Researcher: The target is a cupin from Planctomycetota, possibly one domain of it: MLSRTIYQDDQVKAVIFGFGQGQELSEHTASKPAMLFFVKGEASVGLGDDKKDAQAGSWVHMPAGLKHSIKAKTPVVMLLTLLK

The starting antibody Fv is: VH: DVQLQESGPSLVKPSQTLSLTCSVTGDLVANGMWSWIRKFPGNRLEYMGYVNQKGKASYNPSLKSRISITRDTSKNQYYLDLNSVTTEDTATYYCANYDLEYWGQGTLVTVSA VL: DIVLTQSPATLSVTPGNSVSLSCRASQSVAFYLHWYQQKSHESPRLLIKFLDERASGIPSRFSGSGSGTDFTLSINSVETEDFGMYFCQQSASLVWTFGGGTKLEIK

Co-folded model of the target and the binder:
Amino acid sequence: MLSRTIYQDDQVKAVIFGFGQGQELSEHTASKPAMLFFVKGEASVGLGDDKKDAQAGSWVHMPAGLKHSIKAKTPVVMLLTLLK
Amino acid sequence: DVQLQESGPSLVKPSQTLSLTCSVTGDLVANGMWSWIRKFPGNRLEYMGYVNQKGKASYNPSLKSRISITRDTSKNQYYLDLNSVTTEDTATYYCANYDLEYWGQGTLVTVSA
Amino acid sequence: DIVLTQSPATLSVTPGNSVSLSCRASQSVAFYLHWYQQKSHESPRLLIKFLDERASGIPSRFSGSGSGTDFTLSINSVETEDFGMYFCQQSASLVWTFGGGTKLEIK
């Protein structure tokens, strides 16, 4: 799993993630809202107690305090946008 | 500005329950997520757990059978209870917000017979 | 648990010189790596959050860099108030963990 910050200012941090098949970002929580956008691949996304499938074109909003996790089913490219 | 302050006993006997209070000013406990951290002799820091905006706690698995983190939103406080302490629980205890940006000043708790 | 290994354990420096402190993670923590300073008899102070973002009020001589498993805190032109302990911390996975620390001391 690789990550690279592609943009940052006082309001937003944007990070691109690359996952190999079966790689995961374990459950964690942010104090600020965030969004996920799936550029490529398929993943399972945990959102609180819910689990959902994501694919290229999927967009996910995560309110502040929501526990979330990502597990790649295929190789995945994902954009995380973290609000400040 | 958010300020946190720990309070509680500085000496606890083995097998007893260590109980600490964190008083929060400048923000509402009900609206945030709040952590407990401890620092052992020798500079080892350990994250103990947190309580979320709904009052649910999550704990370090190494402590799960002994730890409780609770809150009282009417007093704007949250609490640490650590059961069945041993001398290995001697540490400086800190309360902090979830993001570990604002910390209390810390309170040393010694566990000794 | 994700183990964070900091090196060196102690770093002696003359004020005015620059230093780099290392933190290595046992598995990828992506950009979820944070740095703290702790002086004697004080609580930890957040310096850098999310890899490279300075916390409010932190001087620009502090910067963070790295990725994945290898991280560096850089202090350009060390000042006398900078001496103390430095810890890295990961928030990529529960339970959150801290490194063992690097002591920065006057040479």
């Amino acid at each position: 799993m690789l990550s690279r910050t592609i943009y940052q200012d006082d309001q937003v941090k944007a990070v691109i993630f690359g996952f190999g098949q079966g790689q995961e970002l374990s459950e964690h929580t942010a104090s600020k809202p965030a969004m996920l956008f799936f550029v490529k691949g398929e993943a399972s996304v945990g959102l609180g107690d819910d689990k959902k499938d994501a694919q290229a074109g999927s967009w996910v909003h995560m309110p502040a305090g929501l526990k979330h996790s990502i597990k790649a089913k295929t190789p995945v490219v994902m954009l995380l946008t973290l609000l400040k | 500005d958010v300020q946190l302050q720990e309070s509680g006993p500085s000496l606890v006997k083995p097998s007893q329950t260590l109980s600490l209070t964190c008083s929060v000013t400048g923000d509402l406990v009900a609206n945030g997520m709040w952590s407990w951290i401890r620092k052992f002799p020798g500079n080892r820091l350990e994250y103990m757990g947190y309580v979320n905006q709904k009052g649910k706690a999550s704990y370090n698995p190494s402590l799960k059978s002994r730890i409780s983190i609770t809150r009282d939103t009417s007093k704007n406080q949250y609490y640490l209870d650590l059961n069945s302490v041993t001398t290995e629980d001697t540490a400086t205890y800190y309360c902090a917000n979830y993001d570990l940006e604002y910390w209390g000043q810390g309170t040393l708790v010694t566990v000794s017979a | 648990d994700i183990v964070l290994t900091q090196s060196p354990a102690t770093l002696s420096v003359t004020p005015g010189n620059s230093v780099s402190l290392s933190c290595r993670a046992s598995q990828s923590v992506a950009f979820y790596l944070h740095w703290y300073q702790q002086k004697s008899h004080e609580s930890p102070r957040l310096l850098i959050k999310f890899l490279d973002e300075r916390a409010s009020g932190i001087p620009s001589r502090f910067s963070g860099s790295g990725s994945g498993t290898d991280f560096t805190l850089s202090i350009n032109s060390v000042e006398t108030e900078d001496f103390g302990m430095y810890f890295c911390q990961q928030s990529a996975s529960l339970v959150w963990t801290f490194g063992g620390g690097t002591k920065l001391e006057i040479k």

Where do they meet?

Modeller: The site includes the target's strand residues S3, K13, V15, F17, L25, L80 and L82, and loop residues M1, S26 to S31, A64, G65, K67 and K84. Binder residues carry H: or L: for the heavy or light chain, and each chain is numbered sequentially. All structures and binding effects here are computed, with no experimental test behind them.

Researcher: Would H:D99->R be a gain or a loss for binding?

Modeller: A large predicted loss. In CDR-H3, H:D99 hydrogen-bonds to target S31, and the mutant has no reliable binding pose. Arginine's bulk or reversed charge may be responsible.

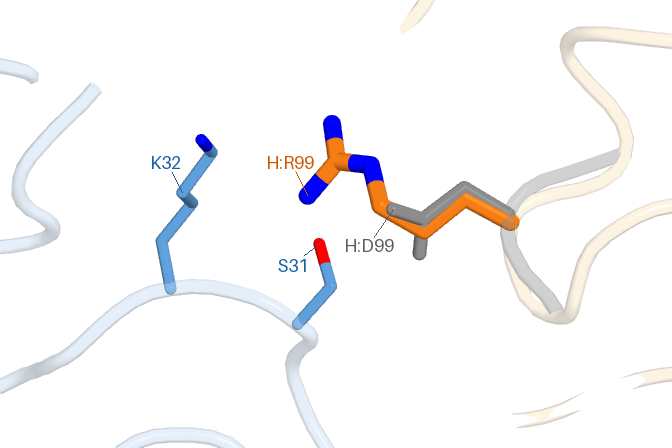
H:D99->R overlaid on the earlier pose near S31 and K32, with the old side chain gray, the new orange and target residues blue. Each close-up shows one of several predicted models, with close polar atoms joined by dashes; the description keeps to bonds found in a majority of the models.

Researcher: Does combining H:Q53->V, L:S28->M and L:L94->N lose or gain affinity?

Modeller: It loses much predicted affinity. Originally H:Q53 grazes A64 and G65, L:L94 grazes E27, and L:S28 lies against M1, hydrogen-bonding to its backbone. The mutant cannot be placed confidently, and no substitution can be singled out.

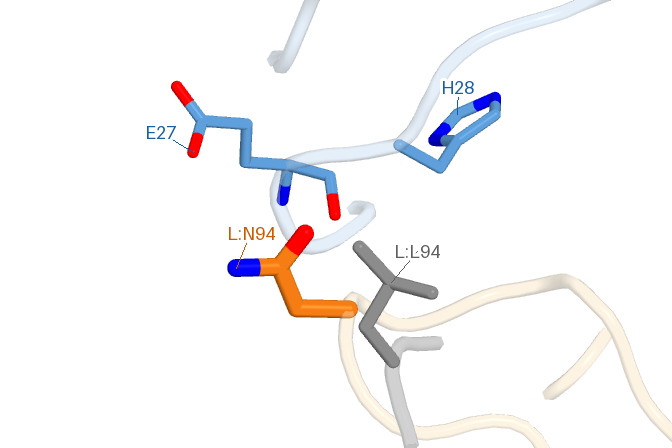
L:L94->N beside target E27 and H28.

Researcher: Tell me plainly whether H:S58->L helps or harms binding.

Modeller: It harms predicted binding. This CDR-H2 serine hydrogen-bonds to K67, which leucine's side chain cannot do. That may explain the loss, though the new pose is uncertain.

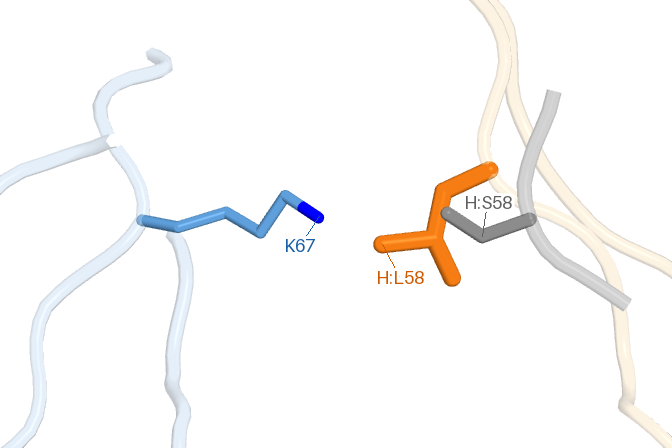
H:S58->L beside target K67.

Researcher: Are L:S28->E, L:A30->V and L:L94->W together a gain or a loss?

Modeller: A predicted loss. All three enlarge side chains, including L:A30, which rests against F17 from CDR-L1. Crowding is plausible, but there is no dependable pose to locate it.

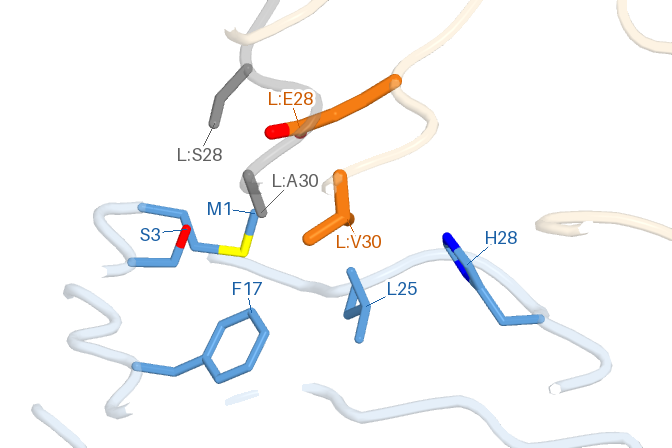
L:A30->V and L:S28->E near target M1, S3 and F17.

Researcher: Does affinity rise or fall with H:D99->E, L:S28->V and L:S91->T?

Modeller: Neither, as modelled. Glutamate keeps the charge and the S31 hydrogen bond, valine touches M1 without bonding to it, and threonine grazes H28 as serine does. Elsewhere, some packing shifts and the H:S58 bond to K67 disappears. The starting design remains the running best.

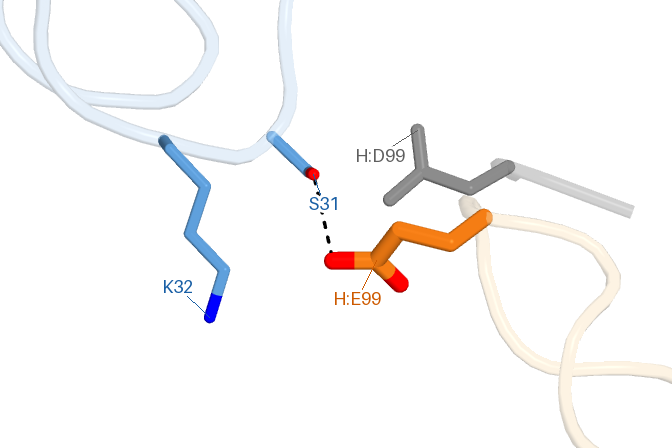
H:D99->E beside target S31 and K32.

Researcher: Does L:F31->L help or harm?

Modeller: It is predicted to harm binding. In CDR-L1, L:F31 lies across K13, V15, F17 and L80 while its backbone hydrogen-bonds to S3. Leucine gives no clear pose, perhaps because it covers this largely hydrophobic strand surface less well than a flat ring.

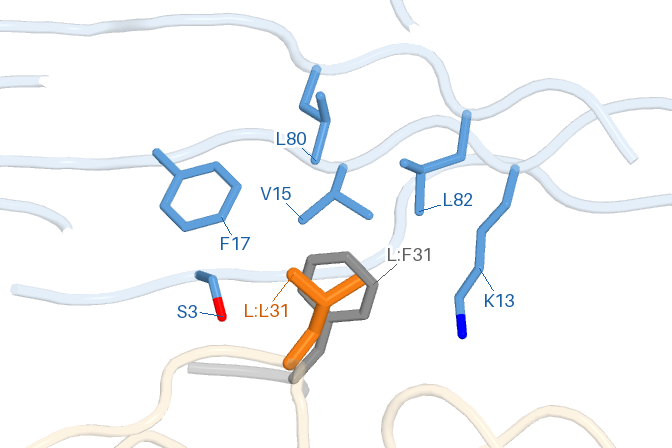
L:F31->L among target S3, K13, V15, F17, L80 and L82.

Researcher: Would H:D99->N be a gain or a loss?

Modeller: A large computed loss, with no trustworthy pose. Asparagine could still hydrogen-bond to S31, so that contact alone does not explain it. Since the glutamate mutant holds up and arginine does not, negative charge probably matters.

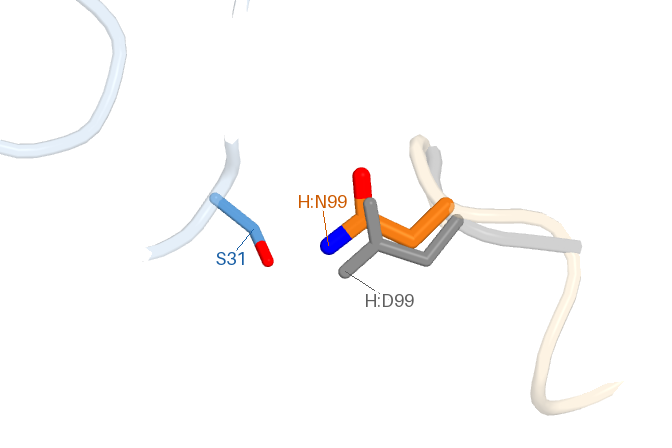
H:D99->N overlaid on the earlier pose beside target S31.

Researcher: Does the mutant with H:S58->A, H:Y98->R and L:S93->G lose or gain affinity?

Modeller: It is expected to lose heavily. It removes the hydroxyl that bonds to K67, the CDR-H3 tyrosine that rests on T29 and bonds to its backbone, and a serine brushing S26 and E27. The pose is unresolved, as is each substitution's share.

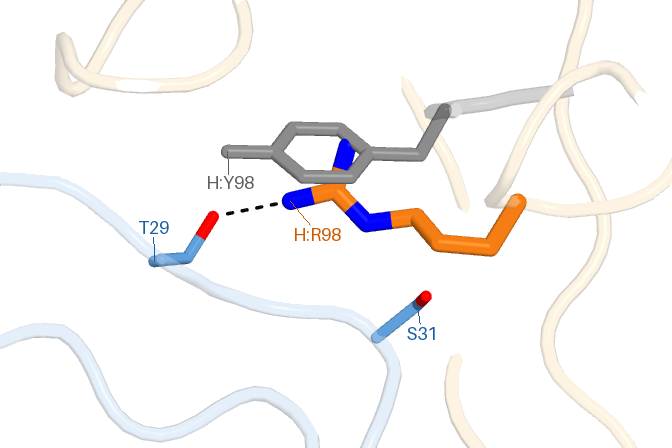
H:Y98->R near target T29 and S31.

Researcher: Tell me whether L:W96->Y helps or harms.

Modeller: It helps predicted binding greatly and becomes the running best. Neither residue at this CDR-L3 position touches the target consistently, and T29 loses its contact with H:M33 and its hydrogen bond with H:Y98. The contacts do not explain the gain; a smaller side chain might let neighbouring loops settle differently.

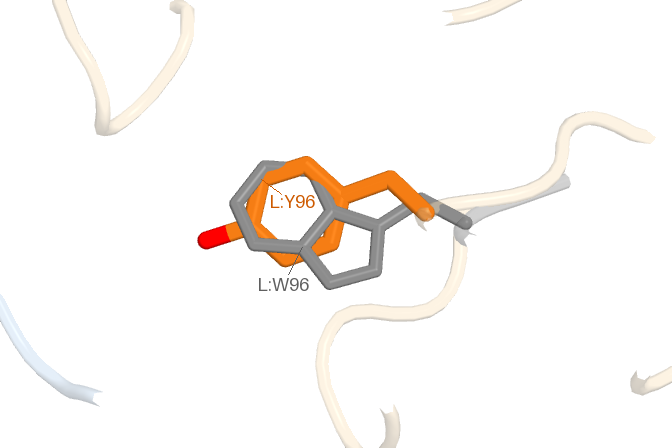
L:W96->Y, with no target residue close enough to draw.

Researcher: On that background, is L:Y32->I a gain or a loss?

Modeller: A large predicted loss. The CDR-L1 tyrosine sits against F17 and L25, while isoleucine leaves the pose uncertain. A shorter, branched side chain probably cannot replace the ring's reach.

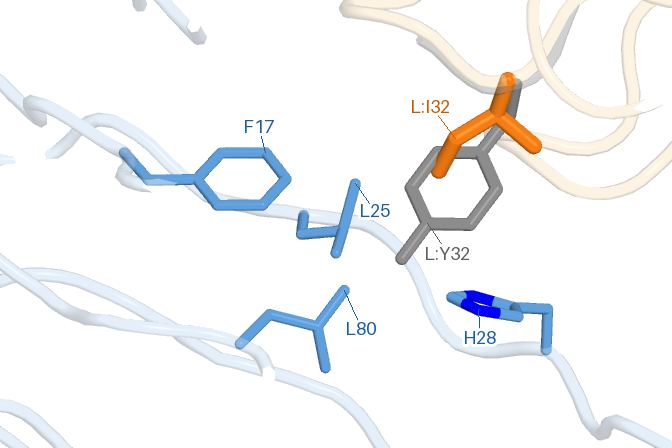
L:Y32->I among target F17, L25, H28 and L80.

Researcher: Does H:N31->R lose or gain affinity relative to the running best?

Modeller: Neither, by prediction, so it is not kept. This CDR-H1 position has no lasting target contact either way, although L:F50 gains packing against K13.

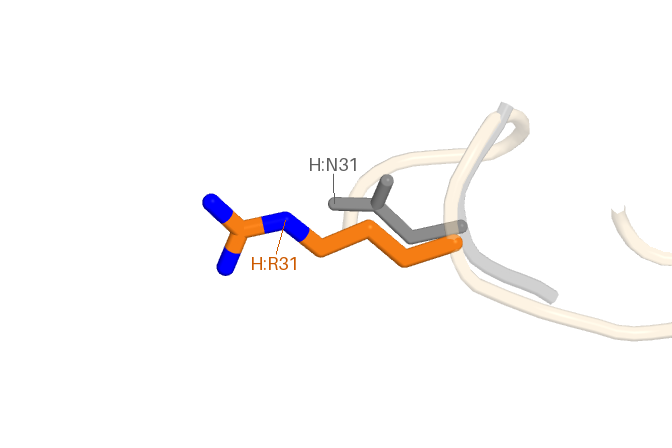
H:N31->R, with no target residue close enough to draw.

Researcher: Does L:L94->Q help or harm?

Modeller: It harms modelled binding. In the running best, this CDR-L3 leucine leans on H28 and shares a backbone-to-backbone hydrogen bond with E27. Glutamine only skims E27, and the H:S58 bond to K67 goes too. The returning T29 contacts of H:M33 and H:Y98 apparently do not compensate.

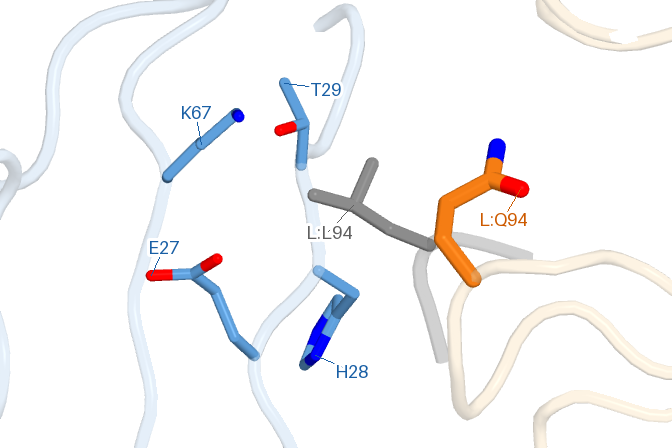
L:L94->Q near target E27, H28, T29 and K67.

Researcher: Would L:F31->P be a gain or a loss?

Modeller: A large predicted loss, without a reliable pose. Proline removes the aromatic ring covering the strands, and its constrained backbone, lacking an amide hydrogen, may also disrupt the S3 bond.

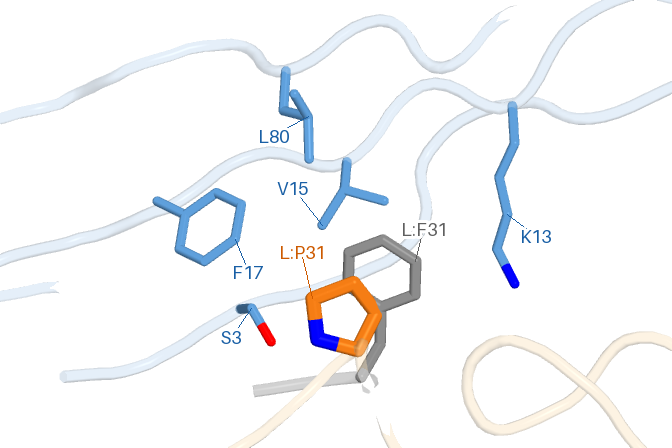
L:F31->P among target S3, K13, V15, F17 and L80.

Researcher: Does L:L94->D lose or gain affinity?

Modeller: Computed affinity is about the same, so leucine stays. Aspartate retains the E27 bond and H28 packing and adds a hydrogen bond to the T29 backbone. Polarity thus seems tolerable when the residue stays against this loop.

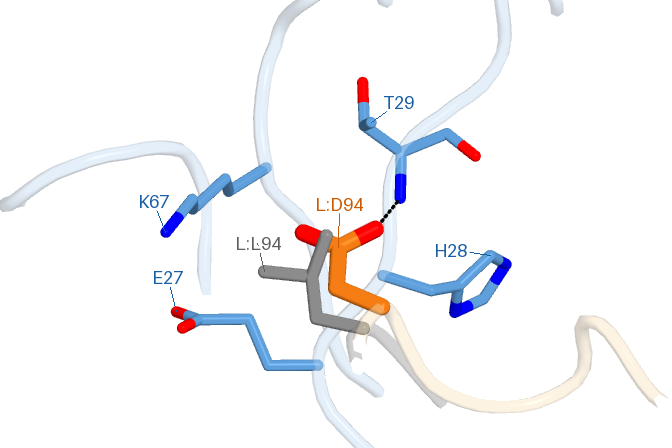
L:L94->D near target E27, H28, T29 and K67.

Researcher: Plainly, does H:S58->D help or harm?

Modeller: It helps predicted binding and is carried forward. The hydrogen bond to K67 becomes a salt bridge with added packing. Pairing with lysine's positive charge probably outweighs the lost contact between H:M33 and S31.

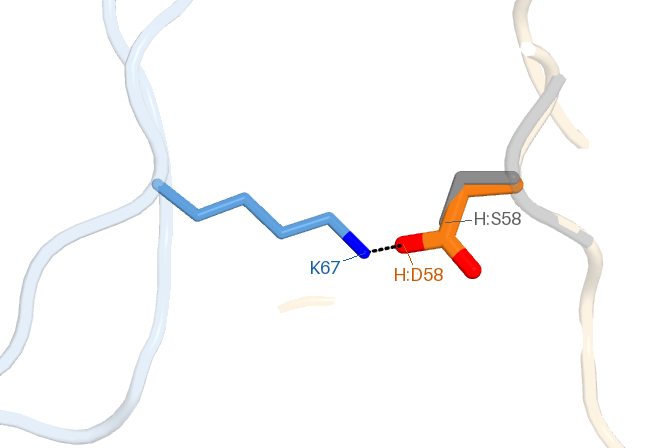
H:S58->D beside target K67.

Researcher: Is L:L94->I a gain or a loss?

Modeller: Neither, as modelled, and it is not kept. Isoleucine keeps leucine's contacts with H28 and K67 and adds T29, but loses the E27 bond. L:Y32 gains H28 packing while L:S28 loses its M1 bond, so the changes may cancel.

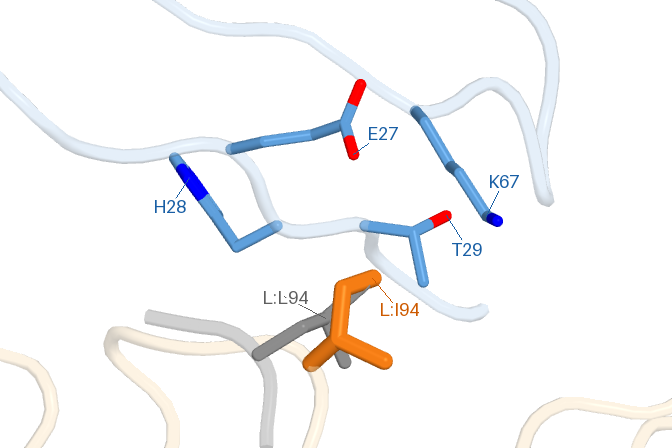
L:L94->I near target E27, H28, T29 and K67.

Researcher: Does combining H:D58->T, L:V95->T and L:Y96->L lose or gain affinity?

Modeller: It gains greatly in predicted affinity and becomes the running best. H:T58 still lies against K67, with a hydrogen bond replacing the salt bridge, and L:Y32 gains packing with H28. Neither substituted CDR-L3 position contacts the target steadily, before or after. The contacts do not clearly explain so large a gain, and no single substitution can be credited.

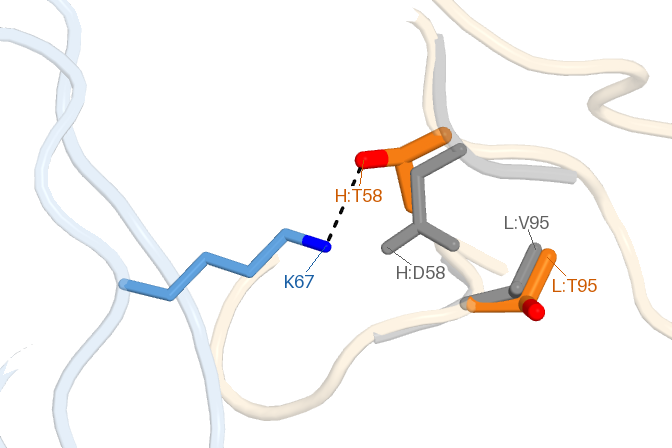
H:D58->T and L:V95->T, with target K67.

Researcher: Does L:F31->Q help or harm?

Modeller: It harms predicted binding severely. Glutamine hydrogen-bonds to T5 and K13 and still touches V15, but gives up F17, L80 and the S3 bond. L:Y32 also loses H28, and L:F50 loses L82. New polar bonds seem a poor exchange for broad hydrophobic packing.

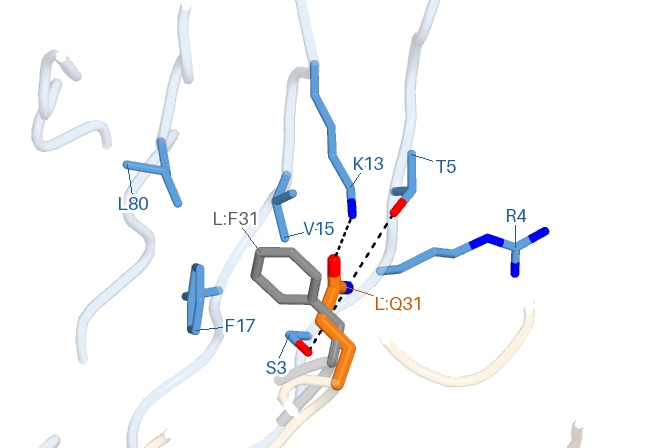
L:F31->Q among target S3, T5, K13, V15, F17 and L80.

Researcher: Which design is best overall?

Modeller: The one carrying H:S58->T, L:V95->T and L:W96->L relative to the start. It is predicted to bind far better, with a confidently modelled interface: VH: DVQLQESGPSLVKPSQTLSLTCSVTGDLVANGMWSWIRKFPGNRLEYMGYVNQKGKATYNPSLKSRISITRDTSKNQYYLDLNSVTTEDTATYYCANYDLEYWGQGTLVTVSA VL: DIVLTQSPATLSVTPGNSVSLSCRASQSVAFYLHWYQQKSHESPRLLIKFLDERASGIPSRFSGSGSGTDFTLSINSVETEDFGMYFCQQSASLTLTFGGGTKLEIK

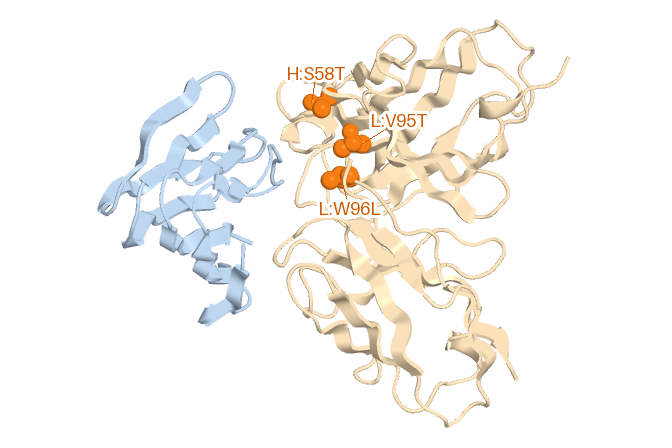
The final complex, target pale blue and binder pale orange, with side chains that differ from the start as orange spheres.

Researcher: What does this target want from a binder?

Modeller: The predictions favor aromatic rings at L:31 and L:32 over the strand patch around F17, and an acidic side chain at H:99 beside S31. At H:58 they favor a polar partner for K67, such as aspartate or threonine. L:94 accepts leucine, isoleucine or aspartate, which all stay against H28. At L:96, smaller residues than tryptophan look preferable, though only tyrosine is examined alone.

The best model also places H:Y98 against T29, L:F50 against K13 and L82, and L:E53 in salt bridges with K13 and K84, although no mutant isolates their contributions. The predictions argue against removing either CDR-L1 ring, neutralizing or reversing the charge at H:99, and placing leucine at H:58 or glutamine at L:94.